The target is the DUF6810 domain-containing protein, a bacterial protein.

Target sequence: MRKIITLFVFTILLSSCASEPEFIPIEKITEADKNYTIEDFKEIKFKQATQYDTRDLPGAISAYYGFIKNDQGKPNDYEIRFYESHISAVENGKKYAENISGENGCIKKQCSFFLENLKHRQKISEPSNVAGGAGNGIPIPKYQAYVIYGNFILLCPGYNENEALKSCTIIVKSLS

Starting antibody Fv, heavy chain and light chain, each numbered sequentially from its own first residue: VH: EVQLVESGGGLVQPGGSLRLSCAASGFTFRDYIMVWVRQAPGKGLEWVAFIRVFGNITYYADTMKGRFTISRDNSKNTLYLQMNSLRAEDTAVYYCTRYNVIRSNDQVWGQGTLVTVSS VL: DIQMTQSPSSLSASVGDRVTITCSASSSVYYVYWYQQKPGKSPKPWIYRTSKLQSGVPSRFSGSGSGTDFTLTISSLQPEDFATYYCQHYYRRPYTFGQGTKVEIK

A model of the two together, with the target as the first chain:
Amino acid sequence: MRKIITLFVFTILLSSCASEPEFIPIEKITEADKNYTIEDFKEIKFKQATQYDTRDLPGAISAYYGFIKNDQGKPNDYEIRFYESHISAVENGKKYAENISGENGCIKKQCSFFLENLKHRQKISEPSNVAGGAGNGIPIPKYQAYVIYGNFILLCPGYNENEALKSCTIIVKSLS
Amino acid sequence: EVQLVESGGGLVQPGGSLRLSCAASGFTFRDYIMVWVRQAPGKGLEWVAFIRVFGNITYYADTMKGRFTISRDNSKNTLYLQMNSLRAEDTAVYYCTRYNVIRSNDQVWGQGTLVTVSS
Amino acid sequence: DIQMTQSPSSLSASVGDRVTITCSASSSVYYVYWYQQKPGKSPKPWIYRTSKLQSGVPSRFSGSGSGTDFTLTISSLQPEDFATYYCQHYYRRPYTFGQGTKVEIK
């Protein structure tokens, strides 16, 4: 009688020891084995909204704006820039990703490398308690981080760099 | 510590079916692309199929397309290969492998399971 | 599809010899992977991204190449290096292997 109760308690305690693995984001610049194209992103349900002219993206073969739903069904916006190689993505594309993304990104004509499509690269900052409510937002960079993975640069949305890098990492992990 | 253990191989007649399993341990199974590779006796390695991390997105070599189905059960840490309409040329050792898109040095192979298709 | 062609298909060499195995892709790839397989065993990842040794691989092994032409070199062949070596690309699907090179020790 008494020994059966002890066994059940021990079994219950063992089943509660599981924990989730910690999320580790990828490095911002990472080599890849595969040559990627827009078709790889369409295979993971990228919905293309726009294909950009690359005349203001030196070295880029093509560039796309669109969205991918997260695991909760919410669409997140991404910009994808393709290069002929990893070396080209790093040497030609890194500064153009840095210019338009993150806390120090520029979305204004006076410091932006981009004369066109700045609206696609902006979001309105979260609401504030200022008078009128309509003054709650200013334009800020939509993309809070980028990654250079193999032959592409991916610009990712988020509240801050850490969240945006998590978003980038999830997308890169889903590519084959 | 990381292990992949294949099972379910055996002798089967042409036109028959088998389901292979690959039990994974020592890593977070749901975070990896899983791959089947086969090797006919005395022959080289042949890529068969893989299944992505998210969704049920799968790819097959042309010679297996329509006959083989790769699947995974993340709750059981198990990869499957359902093989239908088996032919003599499907006789091989079938290996389970994992692949990490981010880290290319992170491959692990199982020991393989032998499938023999013979009258 | 990208075909990977290895040369030679087999070779015999003495302990201490320098051995070179080649792998040619039918079109350009970024990297190749090399695998060592001993009889009755599963393939082992050996060299990744053309030139980087997997953990535990002896330093007498090296890999090189770019574009379509890649090599695996054993600087001083040892008895434990008896195996079949395979190359593979991950450039685009299908991720094909070379047919293998069997290395035999005299």

The structures and the binding outcomes described here are all computed predictions; none of them has been measured.

The first mutant is R30V/Y30H, with R30V in CDR-H1 of the heavy chain and Y30H in CDR-L1 of the light chain. Heavy-chain R30 only grazes target P21. Light-chain Y30 does more: it lies against target K34 and N35, hydrogen-bonds to N35, and also reaches the backbone of E84. The R30V/Y30H variant's engagement with the target likely intensifies, and both mutations are carried forward. V30 makes no lasting contact, while H30 hydrogen-bonds to the backbone of A32, D33 and K34, keeps its hydrogen bond to N35, and covers D33 as well as K34 and N35. A plausible reading is that the smaller, polar histidine ring suits this loop with its exposed backbone, though the two mutations are not separated.

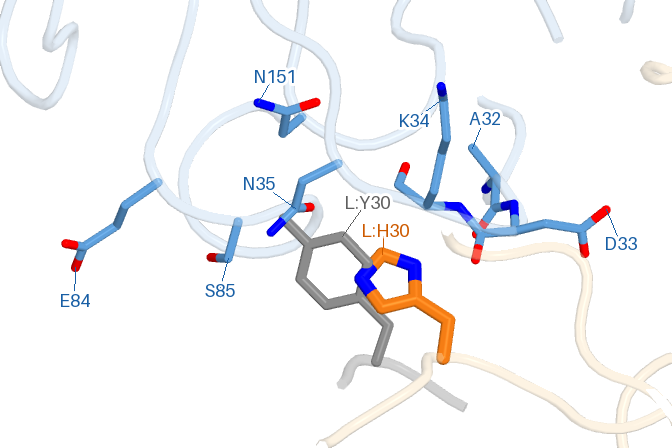
Light-chain Y30H beside target residues A32, D33, K34, N35, E84, S85 and N151, with the old side chain in gray, the new one in orange and the target's residues in blue. The close-ups each come from a single predicted structure, whose polar contacts are dashed; the description keeps to bonds found in a majority of the models.

The next mutant is I57W/Y95L, pairing heavy-chain I57W in CDR-H2 with light-chain Y95L in CDR-L3. In the parent sequence, I57 lightly touches target E43 and I44, and Y95 hydrogen-bonds to the backbone of target S176. All told, the I57W/Y95L variant is predicted to bind the target far more weakly, so the parent sequence stands. The modelled complex is too uncertain for the new contacts to be read. Tryptophan is much bulkier than isoleucine and may not fit, and leucine cannot replace tyrosine's side-chain hydrogen bond; either change could be responsible.

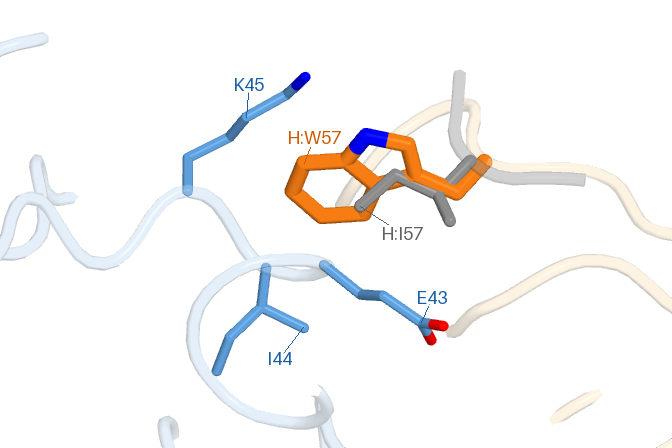
Heavy-chain I57W beside target residues E43, I44 and K45.

Position 57 is then tried with a gentler change in I57L/Y99R, both mutations in the heavy chain. I57 still has only its light touch on E43 and I44, while Y99, in CDR-H3, hydrogen-bonds to target D33. Once I57L/Y99R is made, the binder is predicted to grip the target more tightly than the parent sequence does, and both mutations are kept. L57 keeps a slight contact with E43, and R99 now forms a salt bridge with D33. Pairing a positive side chain with an acidic one is the likelier source of the gain, but leucine's share remains unknown.

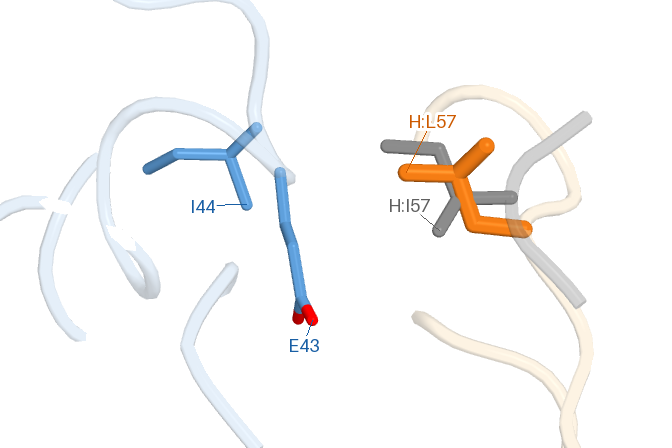
Heavy-chain I57L beside target residues E43 and I44.

In I102Q/Y90T, heavy-chain I102 of CDR-H3 and light-chain Y90 of CDR-L3 both become polar and uncharged. I102 is a greasy side chain resting on target I26, V172 and K173; Y90 lays its ring against D33. It is I102Q/Y90T that is being evaluated, and the resulting binder is predicted to be a looser binder of the target than the parent sequence, which is retained. Q102 keeps only I26, and T90 exchanges its packing for a hydrogen bond to D33. The salt bridge between heavy-chain R99 and D33 also disappears. Lost nonpolar contact at position 102 may contribute, but the pair cannot be untangled.

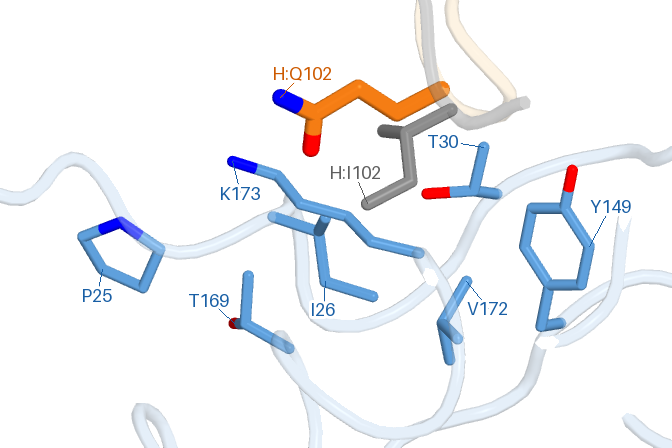
Heavy-chain I102Q beside target residues P25, I26, T30, Y149, T169, V172 and K173.

Light-chain R93S, in CDR-L3, replaces a long positive side chain with a short neutral one. R93 forms a salt bridge with target E43 and a hydrogen bond with S176. What R93S is predicted to do to binding is leave it about as it is, and the mutation is not carried forward. S93 has no lasting contact with the target. Heavy-chain R52 also pairs with E43 in the parent sequence and now lies against S176, so it may cover for the missing arginine.

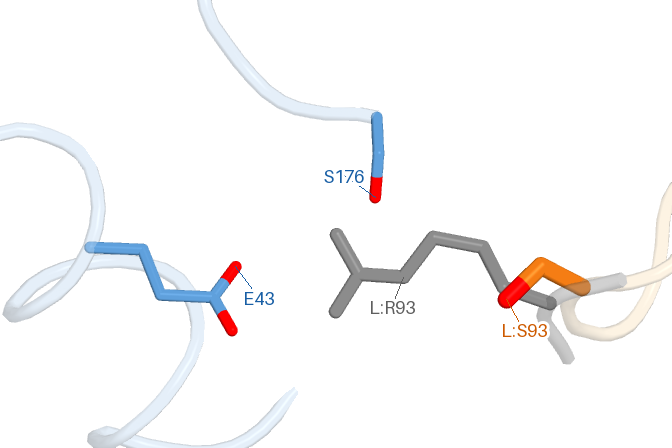
Light-chain R93S beside target residues E43 and S176.

Heavy-chain V53E puts an acid into CDR-H2, where V53 has a marginal contact with target K173 and S174. The V53E variant's engagement with the target likely fades, and by a large margin; valine therefore stays. No reliable arrangement of the complex emerges, so the contacts cannot explain the loss. An acid near K173 might look attractive on charge alone, yet that simple expectation is not borne out in the prediction.

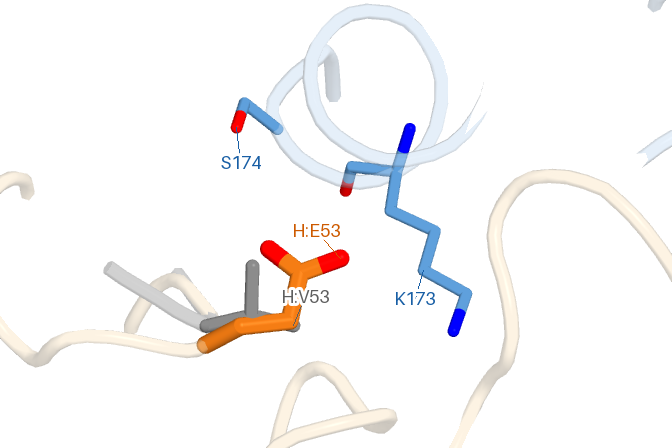
Heavy-chain V53E, laid onto the pose of the parent sequence, beside target residues K173 and S174.

The same position receives a small polar residue in V53S/Y31F, alongside a light-chain mutation in CDR-L1. V53 has its marginal contact with K173 and S174, while light-chain Y31 hydrogen-bonds to target E31 and lies against D33. All told, the V53S/Y31F variant is predicted to bind the target about as well as before, and neither mutation is adopted. S53 still brushes K173. F31 lacks the hydroxyl and its hydrogen bond, but its ring covers E31, A32 and D33, which may offset that loss.

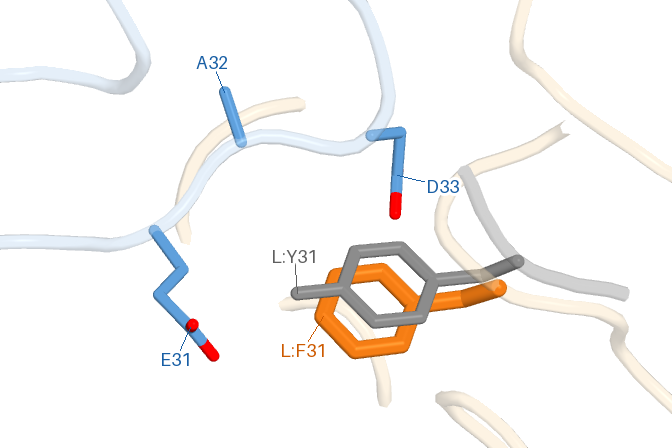
Light-chain Y31F beside target residues E31, A32 and D33.

Light-chain Q54H lies in CDR-L2, where Q54 makes no lasting contact with the target. Once Q54H is made, the binder is predicted to grip the target about as tightly as the parent sequence does, and glutamine is retained. H54 does not reach the target either. Heavy-chain R52 newly lies against S176, but position 54 itself seems to sit outside the working interface.

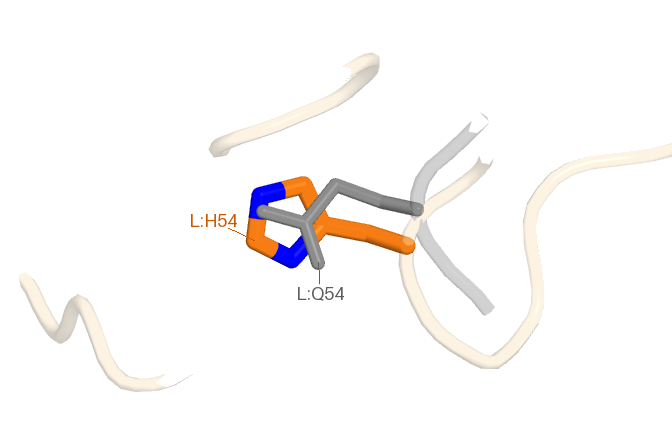
Light-chain Q54H, with no target residue close enough to be drawn.

Heavy-chain R52N shortens a side chain in CDR-H2 and removes its charge. R52 forms a salt bridge with target E43, lies against I44 and hydrogen-bonds to S176. It is R52N that is being evaluated, and the resulting binder is predicted to be a tighter binder of the target than the parent sequence; N52 is carried forward. In place of all those contacts, N52 makes a hydrogen bond to the backbone of S174. The contact changes do not fully explain why this helps, though light-chain R93 still pairs with E43, so the acid is not left without a partner.

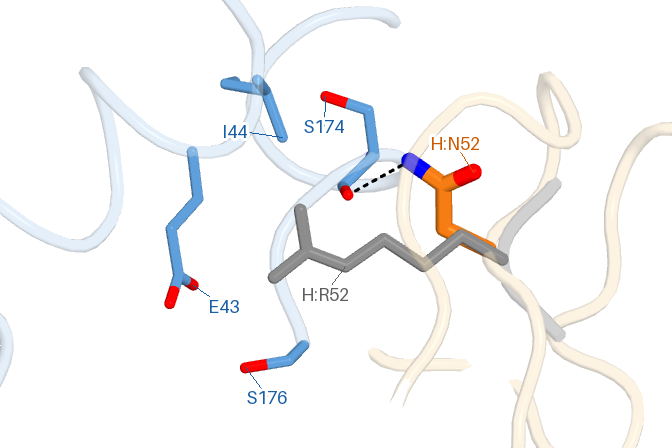
Heavy-chain R52N beside target residues E43, I44, S174 and S176.

Light-chain Y33R, in CDR-L1, exchanges an aromatic ring for a positive charge. Y33 both hydrogen-bonds to target D33 and lies against it. What Y33R is predicted to do to binding is weaken it, and tyrosine is kept. R33 does form a salt bridge with D33, and light-chain R49 regains one with E31. However, heavy-chain R99 and light-chain R49 already supply positive charge around D33, so a further arginine may add more repulsion than benefit.

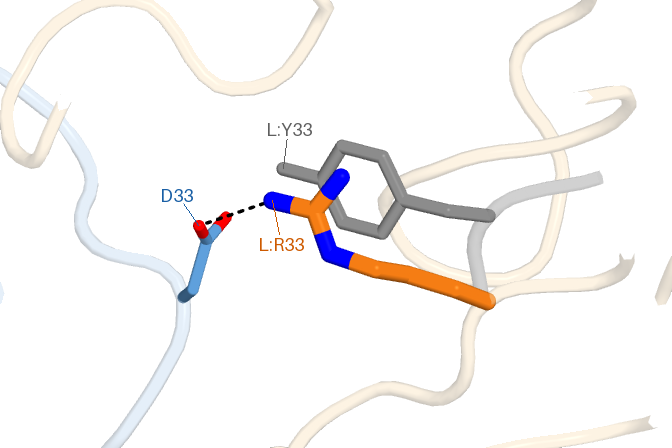
Light-chain Y33R beside target residue D33.

Heavy-chain N56Y places a large aromatic side chain in CDR-H2. N56 has only a faint contact with target E43 and K45. The N56Y variant's engagement with the target likely intensifies, and Y56 joins the parent sequence. Y56 now lies against I44 and K45, while heavy-chain I102 gives up its contact with K173. The broad ring probably covers this patch better than the small asparagine could.

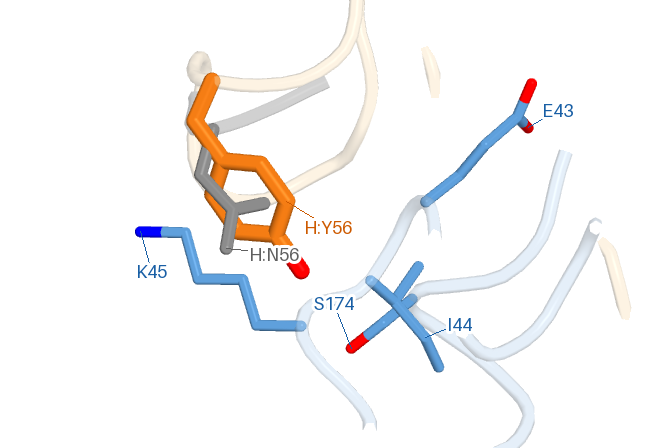
Heavy-chain N56Y beside target residues E43, I44, K45 and S174.

R99D/V101L changes two heavy-chain residues in CDR-H3. R99 holds its salt bridge with D33; V101 makes a backbone hydrogen bond to target Y149 and packs against Y149 and K173. All told, the R99D/V101L variant is predicted to bind the target far more weakly, and both original residues remain. D99 has no lasting contact, while L101 keeps the backbone hydrogen bond but shifts its packing to S176. Turning a positive partner of D33 into another negative residue is a likely cause, although the effect of V101L is not isolated.

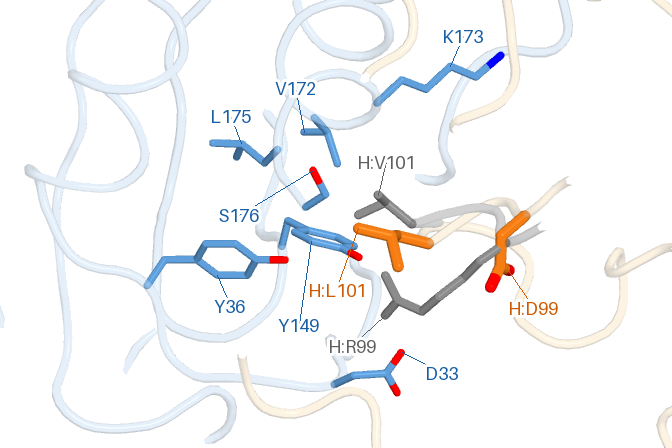
Heavy-chain R99D and V101L beside target residues D33, Y36, Y149, V172, K173, L175 and S176.

H30K/Y33T alters two light-chain residues in CDR-L1. H30 hydrogen-bonds to the backbone of A32 and to N35, and lies over D33, K34 and N35; Y33 hydrogen-bonds to D33 and packs against it. Once H30K/Y33T is made, the binder is predicted to grip the target about as tightly as the parent sequence does, so the parent is unchanged. K30 gains a salt bridge with E31 and keeps its hydrogen bonds, whereas T33 loses contact altogether. The new charge pair may compensate for the missing ring, but only the combination is known.

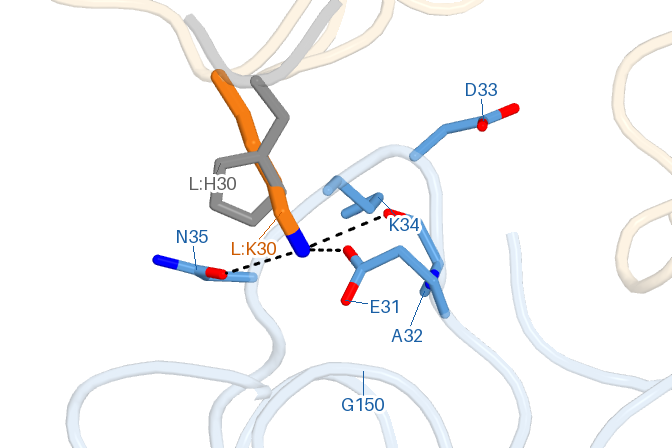
Light-chain H30K beside target residues E31, A32, D33, K34, N35 and G150.

Heavy-chain L57G removes the side chain at position 57, where L57 now lies against E43. It is L57G that is being evaluated, and the resulting binder is predicted to be a looser binder of the target than the parent sequence, so leucine stays. G57 has no lasting contact, and N52 loses its hydrogen bond to the backbone of S174. Heavy-chain Y59 gains a hydrogen bond to E43, which evidently does not make up the difference in the prediction. The missing nonpolar bulk is a reasonable explanation.

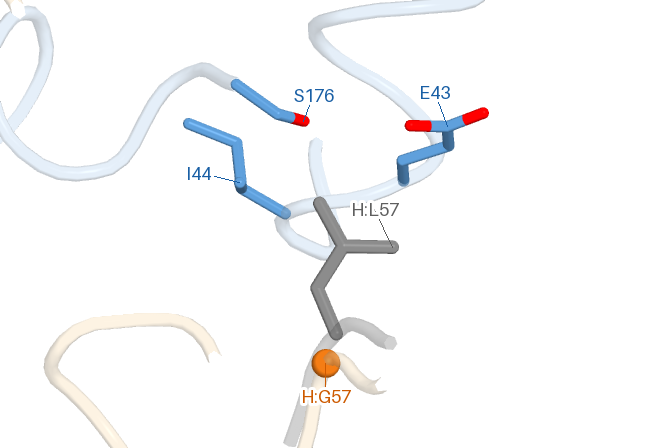
Heavy-chain L57G beside target residues E43, I44 and S176.

V53G/Y56D changes two heavy-chain residues in CDR-H2. V53 packs against K173, and Y56 covers I44 and K45. What V53G/Y56D is predicted to do to binding is weaken it, and neither mutation is kept. Both G53 and D56 are left without lasting contacts, and F54 no longer lies against S174. Loss of side-chain surface probably matters, with the shares of the two mutations unresolved.

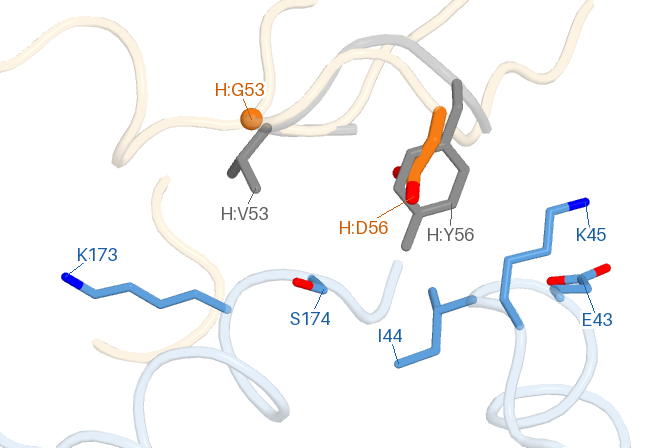
Heavy-chain V53G and Y56D beside target residues E43, I44, K45, K173 and S174.

The overall best design is therefore the parent sequence as it stands after N56Y. It carries heavy-chain R30V, R52N, N56Y, I57L and Y99R with light-chain Y30H, and is predicted to bind far more strongly than the starting antibody.

Final antibody Fv, heavy chain and light chain: VH: EVQLVESGGGLVQPGGSLRLSCAASGFTFVDYIMVWVRQAPGKGLEWVAFINVFGYLTYYADTMKGRFTISRDNSKNTLYLQMNSLRAEDTAVYYCTRRNVIRSNDQVWGQGTLVTVSS VL: DIQMTQSPSSLSASVGDRVTITCSASSSVHYVYWYQQKPGKSPKPWIYRTSKLQSGVPSRFSGSGSGTDFTLTISSLQPEDFATYYCQHYYRRPYTFGQGTKVEIK

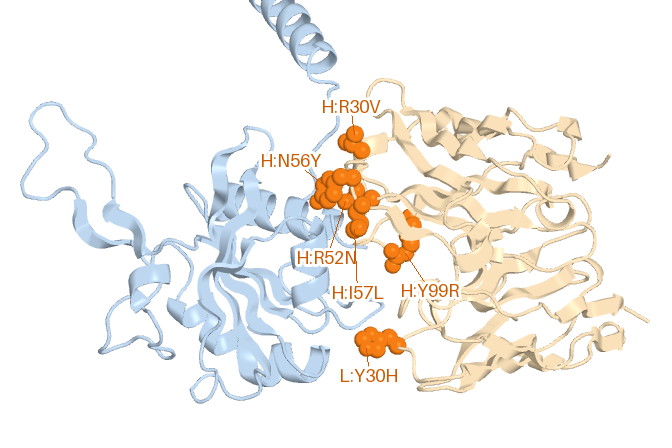
The whole final complex, with the target in pale blue, the binder in pale orange and the side chains that differ from the start shown as orange spheres.

What this target wants from a binder, as far as the predictions show, is a different chemistry on each of its surfaces. Around target E31 to N35, they favor positive charge at heavy-chain 99 and a polar ring at light-chain 30, with light-chain R49 also pairing with the acids. Charge needs restraint, however: arginine at light-chain 33 is disfavored, and so is the combination that puts an acid at heavy-chain 99.

Along target E43 to K45, the predictions favor a broad aromatic at heavy-chain 56 and a medium-sized nonpolar residue at 57. Glycine at 57 is disfavored, and tryptophan there is suspect, though it was tried only alongside Y95L. Near target S174, a short polar side chain at heavy-chain 52 is preferred to arginine.

Beside K173, heavy-chain 53 is best left as valine; serine appears tolerable, while glutamate is strongly disfavored. A nonpolar residue at heavy-chain 102 looks sensible, but the evidence comes from a paired change. Light-chain 93 and 54 appear permissive to the changes tried, so they are less promising places to seek gains than the heavy-chain surface facing E43 to K45.